User: The target, a thioredoxin-like fold domain-containing protein from Deferribacterales, ends in a phenylalanine in the sequence given here. What surrounds that ring in the starting antibody Fv complex?

Target: MVHIEVFYNGNVDRETPDIVENIKYKFGKNVNVKLYDTNETAIPEKYGIINPPVVVIDGKKVIKLSGKDSLEEIVTKAIF

Starting Fv: VH: EVQLVQSGAEVKKPGESLKISCKGSGYTLTDNLIGWVRQMPGKGLEWMGIILPGVDETRYSPSFQGQVTISADKSITTAYLQWSSLKASDTAMYYCAREDFDEDDEYELLWGQGTLVTVSS VL: DIVMTQTPLSSPVTLGQPASISCRSSQSLLKYKDTHALSWLQQRPGQPPRLLIYEATNRSSGVPDRFSGSGAGTDFTLKISRVEAEDVGVYYCMQNLQPPYTFGGGTKVEIK

Here is the predicted structure of the unmutated complex.
Amino acid sequence: MVHIEVFYNGNVDRETPDIVENIKYKFGKNVNVKLYDTNETAIPEKYGIINPPVVVIDGKKVIKLSGKDSLEEIVTKAIF
Amino acid sequence: EVQLVQSGAEVKKPGESLKISCKGSGYTLTDNLIGWVRQMPGKGLEWMGIILPGVDETRYSPSFQGQVTISADKSITTAYLQWSSLKASDTAMYYCAREDFDEDDEYELLWGQGTLVTVSS
Amino acid sequence: DIVMTQTPLSSPVTLGQPASISCRSSQSLLKYKDTHALSWLQQRPGQPPRLLIYEATNRSSGVPDRFSGSGAGTDFTLKISRVEAEDVGVYYCMQNLQPPYTFGGGTKVEIK
């Protein structure tokens, strides 16, 4: 199971929640995805200074999210 | 109850093709990682490769790359292992295995009953 | 590939006595936080493998509490506190940190 944290700015970003739901559907229990609105939950300092939307893989690898196809590619690469 | 049911034993000659199957029941194959494991007579276990049917992605262990084909048909919840030309050294027991997680995200590894493949002149 | 080295190769045991099986990986199996991607499998004679322990220490459903797993990093141990006749078989460690997944060479537990 790959653990994924997704941070997005809920005030301006209406796409990332839908992208995350599609990922949960496609990958099922091969991923554990947690979605955080940066207006409610600060990005942990250990991940550095980054602008949402951001993906963190297994609490280690920090990747700037640039679209729904990008997240699917990131998750596939992390599983394999 | 989730079950993996494999196709029956096969007796083949060198050079023949073969496709064996692993059919799941319950919440089975559409989004789970499915793999094939070889056990040669009297030997240990070896992963051959894996498929993630939800995105149709397959990865092979290096010694099996180009030697077999792993595929899945989601519409009938079935995974396949296929040879284009069998060798006597392919004589072994073949298991399918599925990684799964229960409702509490506790890991499960489910096994088929095995398919014995015998390849001899 | 992550190499899994398992010892001993064979473990003849008197009924009711403990057995201990070691598994060493060529690299750390730490996956996420404190969890290690290390499983223990049992294969009874003539049967498919069965999951005993996952994430190094967790017993799978239906596994008796005489089976316990321990270890971290690269060194892992499976213990059977009191070996019973039904425990005869071959035990494998397996890493599922990264494909290709790999097995240890197996340890045959038998009654002497």

Model: Target Phe80 lies against Ile50, Leu52, Glu57 and Arg59 of the heavy chain (HC) and Pro99 of the light chain (LC). Numbering is sequential along each chain. All structures and binding changes here are computed, not measured.

User: HC Leu52, in CDR-H2, touches target Phe27, Ile79 and Phe80. Is Leu52Arg something I'd regret ordering?

Model: Probably; predicted binding gets far worse. No reliable pose emerges, plausibly because a charged group suits this hydrophobic patch poorly.

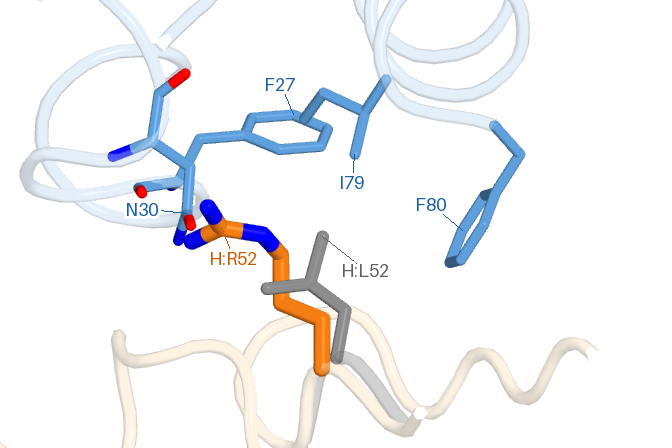
HC Leu52Arg is overlaid on the earlier pose near target Phe27, Ile79 and Phe80, with the old side chain gray, the new one orange and target residues blue. Dashes in these pictures mark polar contacts in a single prediction; the text follows the consensus of the predictions, so the two can differ.

User: HC Asp31, in CDR-H1, makes a backbone hydrogen bond to target Asn30, and HC Glu103, in CDR-H3, grazes target Lys29. Does Asp31Met/Glu103Asp bind more tightly than the start?

Model: No, about as tightly in the prediction, so neither is kept. Both contacts persist, though HC Leu52 loses target Ile79 and Phe80. A backbone bond presumably tolerates different side chains.

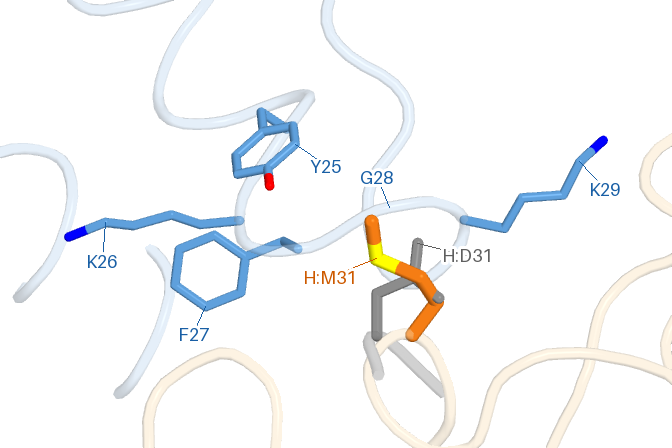
HC Asp31Met is shown beside target residues Tyr25 through Lys29.

User: LC Pro99, in CDR-L3, rests on target Phe80. What is the net effect of Pro99Leu?

Model: Essentially none is predicted, so proline stays. Leucine also rests on Phe80, apparently trading one nonpolar contact for another.

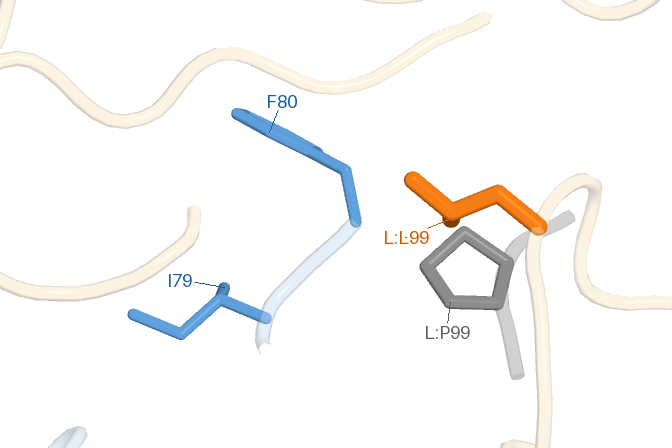
LC Pro99Leu is shown with target Ile79 and Phe80.

User: HC Glu57 contacts target Thr76 and Phe80, while HC Phe101, in CDR-H3, contacts target Met1 and Lys29. Briefly: Glu57Trp/Phe101Ile and binding?

Model: The pair is predicted to impair it, and the pose is uncertain. Tryptophan may crowd the site, or isoleucine may replace the ring poorly.

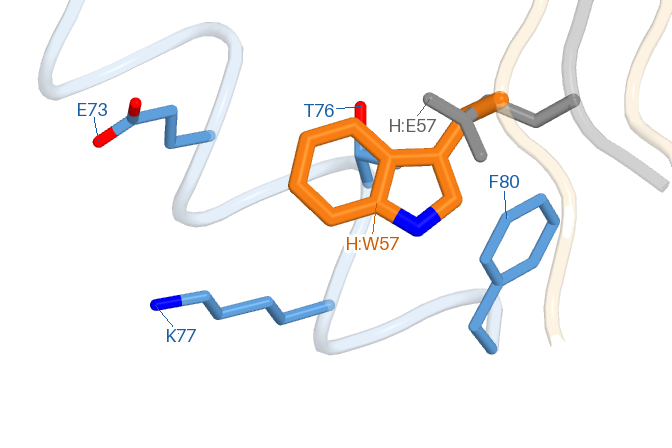
HC Glu57Trp is shown with target Glu73, Thr76, Lys77 and Phe80.

User: Take HC Asp31, bonded through its backbone to target Asn30, and HC Phe101, against target Met1 and Lys29. With Asp31Gly/Phe101Tyr, would the complex be more or less stable?

Model: More stable, as modelled, making this the best design so far. Both positions keep their contacts, and tyrosine adds a hydrogen bond to the target Met1 backbone. HC Leu33 gains target Asn30, while HC Leu52 loses target Ile79. The new hydroxyl may explain the gain, but glycine could contribute too.

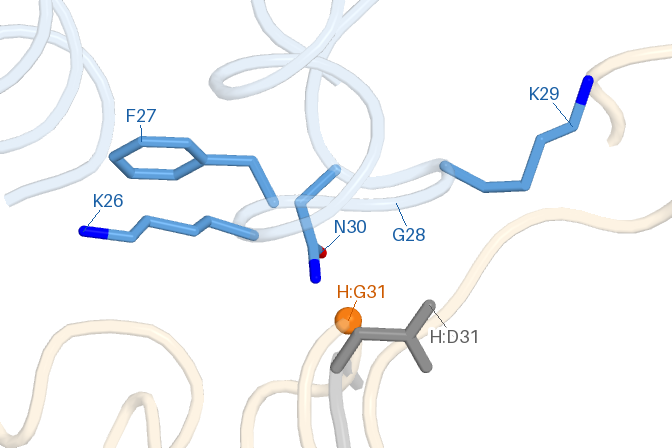
HC Asp31Gly is shown beside target residues Lys26 through Asn30.

User: HC Ile50 sits against target Phe80, and HC Asp100 brushes target Lys29. Would I regret adding Ile50Tyr/Asp100Gln?

Model: Probably; computed binding is much worse, with no dependable pose. Tyrosine may be too large beside Phe80, although its effect can't be separated from glutamine's.

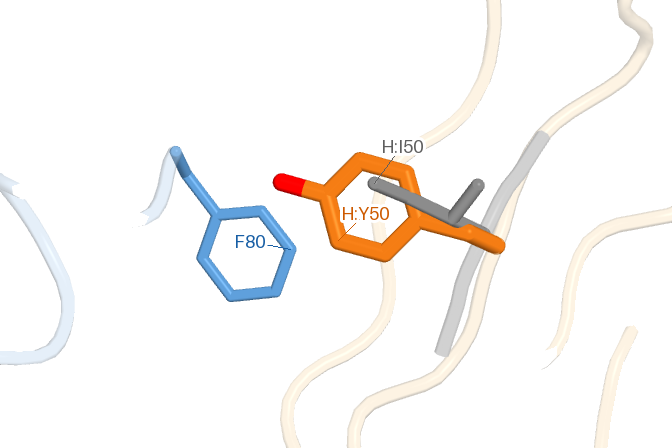
HC Ile50Tyr is overlaid on the earlier pose beside target Phe80.

User: HC Gly31 has the backbone bond to target Asn30, and HC Leu52 touches target Phe27 and Phe80. Does Gly31Ser/Leu52Lys bind more tightly than the best design so far?

Model: No, far less tightly by prediction, and its placement is unclear. Lysine echoes the arginine result, suggesting that charge among these rings is costly, though serine isn't tested alone.

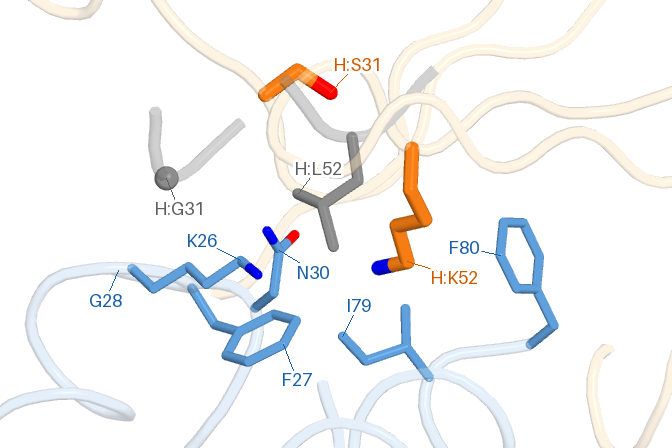
HC Gly31Ser/Leu52Lys is shown with target Phe27, Asn30, Ile79 and Phe80.

User: HC Glu57 meets target Thr76 and Phe80; HC Tyr101 bonds to target Met1 and lies against it and Lys29. What is the net effect of Glu57Asp/Tyr101Arg?

Model: A large predicted loss, without a trustworthy pose. Aspartate may be too short to hold the contacts, or target Lys29 may repel arginine.

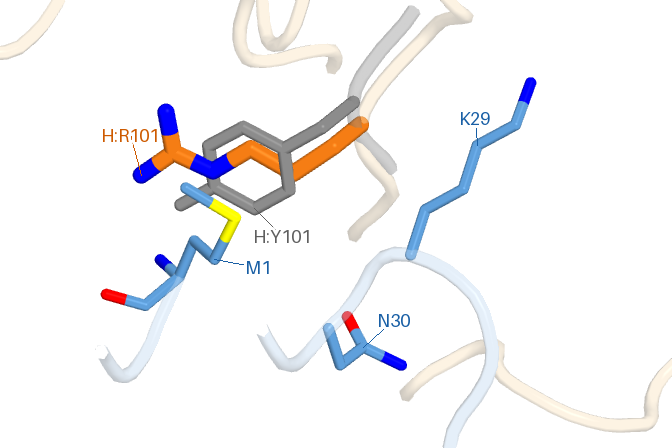
HC Tyr101Arg is shown with target Met1, Lys29 and Asn30.

User: In CDR-H2, HC Val55 touches target Lys26, Phe27 and Glu72, and HC Arg59 flanks target Phe80. Briefly: Val55Asn/Arg59Phe and binding?

Model: Expect it to be impaired. The pose is unresolved, but asparagine may be too polar beside Phe27, or a rigid ring may fit worse than flexible arginine.

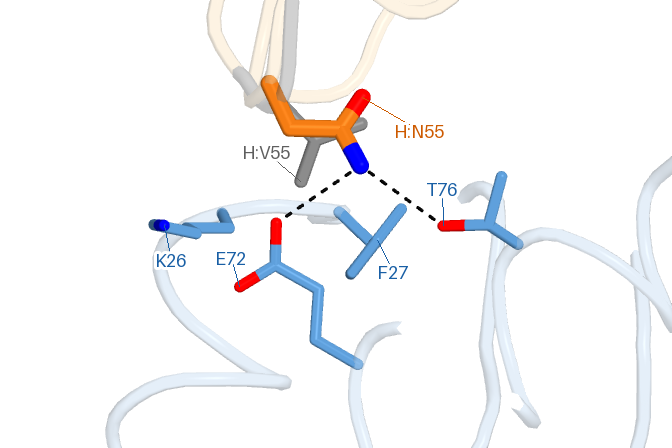
HC Val55Asn is shown with target Lys26, Phe27, Glu72 and Thr76.

User: LC Pro99 still rests on target Phe80. If Pro99Thr went in, would the complex be more or less stable?

Model: Far more stable in the prediction, so it joins HC Asp31Gly/Phe101Tyr in the best design so far. Threonine keeps the packing and hydrogen-bonds to the Phe80 backbone through both its own backbone and its side chain. Leucine also has the backbone NH that proline lacks, yet brings no gain, so threonine's hydroxyl or compact shape probably matters.

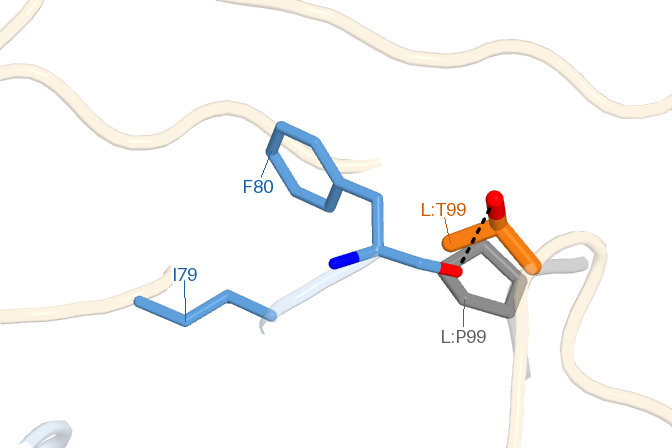
LC Pro99Thr is shown with target Ile79 and Phe80.

User: LC Thr99 now bonds to target Phe80, and HC Asp102 has a backbone bond to target Lys29. Would I regret ordering HC Asp102Gly/LC Thr99Asp?

Model: Probably; predicted binding falls sharply, leaving no convincing pose. Aspartate lacks threonine's hydrogen-bond donor and may be repelled by the modelled chain's terminal carboxylate. Glycine could also loosen CDR-H3.

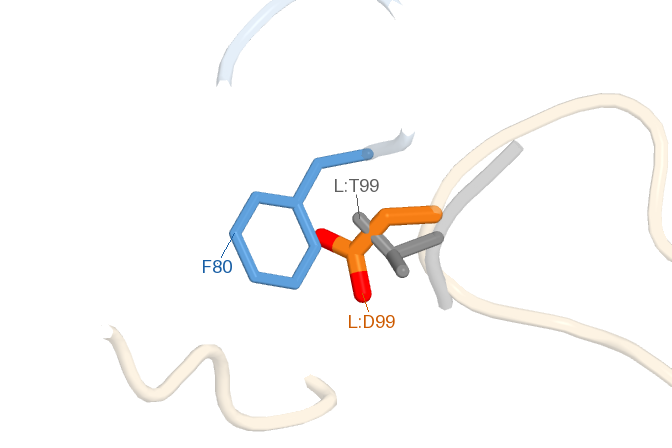
LC Thr99Asp is shown with target Phe80.

User: HC Arg59 lies against target Phe80. Does Arg59Glu bind more tightly than the best design so far?

Model: No, it is computed to bind far less tightly, with no settled placement. Arginine can stack on aromatic rings and complement a nearby carboxylate, so reversing the charge may remove both advantages.

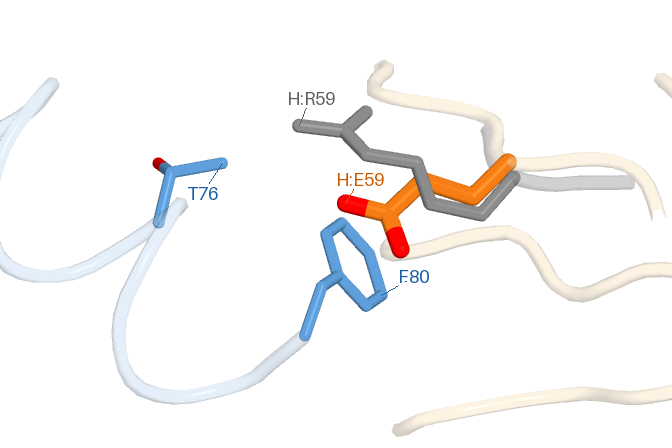
HC Arg59Glu is overlaid on the earlier pose near target Thr76 and Phe80.

User: HC Gly54, in CDR-H2, hardly reaches target Lys26, and HC Asp100 skims target Lys29 and Asn30. What is the net effect of Gly54Ala/Asp100Thr?

Model: A net gain in predicted binding, and both substitutions carry forward. Alanine settles against Lys26, while threonine only grazes Lys29. HC Thr30, Leu33 and Tyr101 lose contact with target Lys26, Phe80 and Asn30, respectively. Alanine's methyl may fill a gap, but neither substitution is tested alone.

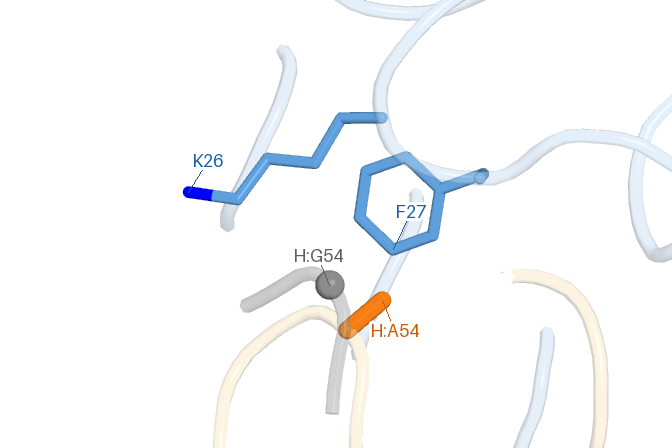
HC Gly54Ala is shown with target Lys26 and Phe27.

User: HC Thr58 just brushes target Phe80, while HC Tyr101 lies against target Met1 and bonds to its backbone. Briefly: Thr58Ile/Tyr101Gly and binding?

Model: Severely impaired, the prediction says. Isoleucine makes no consistent target contact, and glycine scarcely reaches target Met1 and Lys29, although HC Leu33 regains target Phe80. Losing tyrosine's ring and hydroxyl seems the likelier cause, but isoleucine may share the blame.

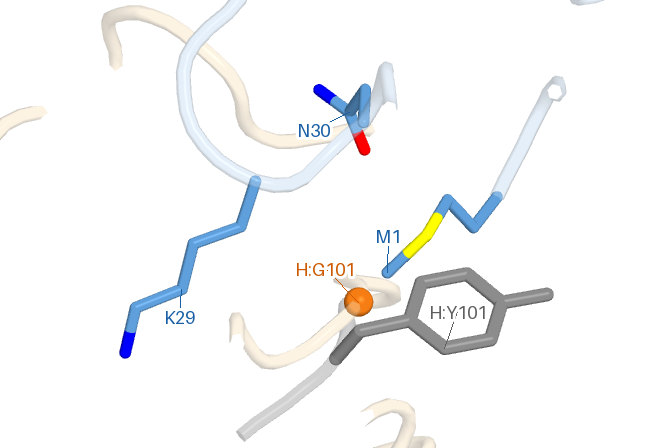
HC Tyr101Gly is shown with target Met1, Lys29 and Asn30.

User: HC Val55 contacts the target's helical residues Lys26, Phe27 and Glu72. Would Val55Ile make the complex more or less stable?

Model: Less stable, as modelled. Isoleucine keeps Lys26 and Phe27 but exchanges target Glu72 for Thr76. HC Leu52 loses target Ile79, and HC Leu33 gains target Phe80, suggesting that the extra bulk shifts the fit.

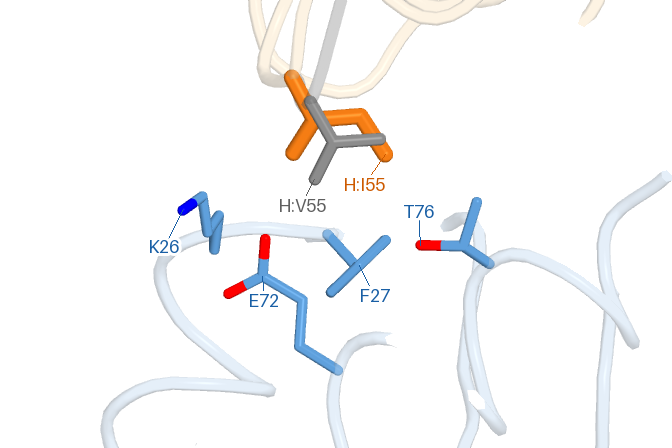
HC Val55Ile is shown with target Lys26, Phe27, Glu72 and Thr76.

User: Which design ranks highest overall?

Model: HC Asp31Gly/Gly54Ala/Asp100Thr/Phe101Tyr with LC Pro99Thr, which has a confidently modelled interface and is predicted to bind far better than the start.

Final Fv: VH: EVQLVQSGAEVKKPGESLKISCKGSGYTLTGNLIGWVRQMPGKGLEWMGIILPAVDETRYSPSFQGQVTISADKSITTAYLQWSSLKASDTAMYYCARETYDEDDEYELLWGQGTLVTVSS VL: DIVMTQTPLSSPVTLGQPASISCRSSQSLLKYKDTHALSWLQQRPGQPPRLLIYEATNRSSGVPDRFSGSGAGTDFTLKISRVEAEDVGVYYCMQNLQTPYTFGGGTKVEIK

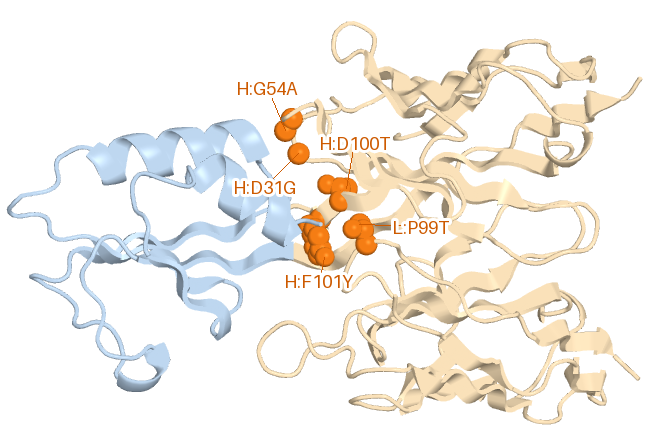
The whole final complex is shown with the target pale blue, the binder pale orange and side chains that differ from the start as orange spheres.

User: What does this target want from a binder?

Model: The predictions favor enclosing target Phe80 while hydrogen-bonding to its backbone. That means aliphatic HC Ile50 and Leu52, long HC Glu57 and Arg59, and a small hydroxyl-bearing residue, threonine, at LC 99. Compact HC Ala54 and Val55 suit the helix around target Lys26 and Phe27, and HC Tyr101 offers target Met1 a ring and a hydroxyl. LC Lys31 forms a salt bridge with target Asp58, beside LC Tyr32, though no substitution tests either.

The predictions argue against positive charge at HC 52, negative charge at HC 59 and extra bulk at HC 55. Less certainly, because the evidence comes from paired substitutions, they disfavor large aromatics at HC 50 or 57, aspartate at LC 99 and losing the ring at HC 101.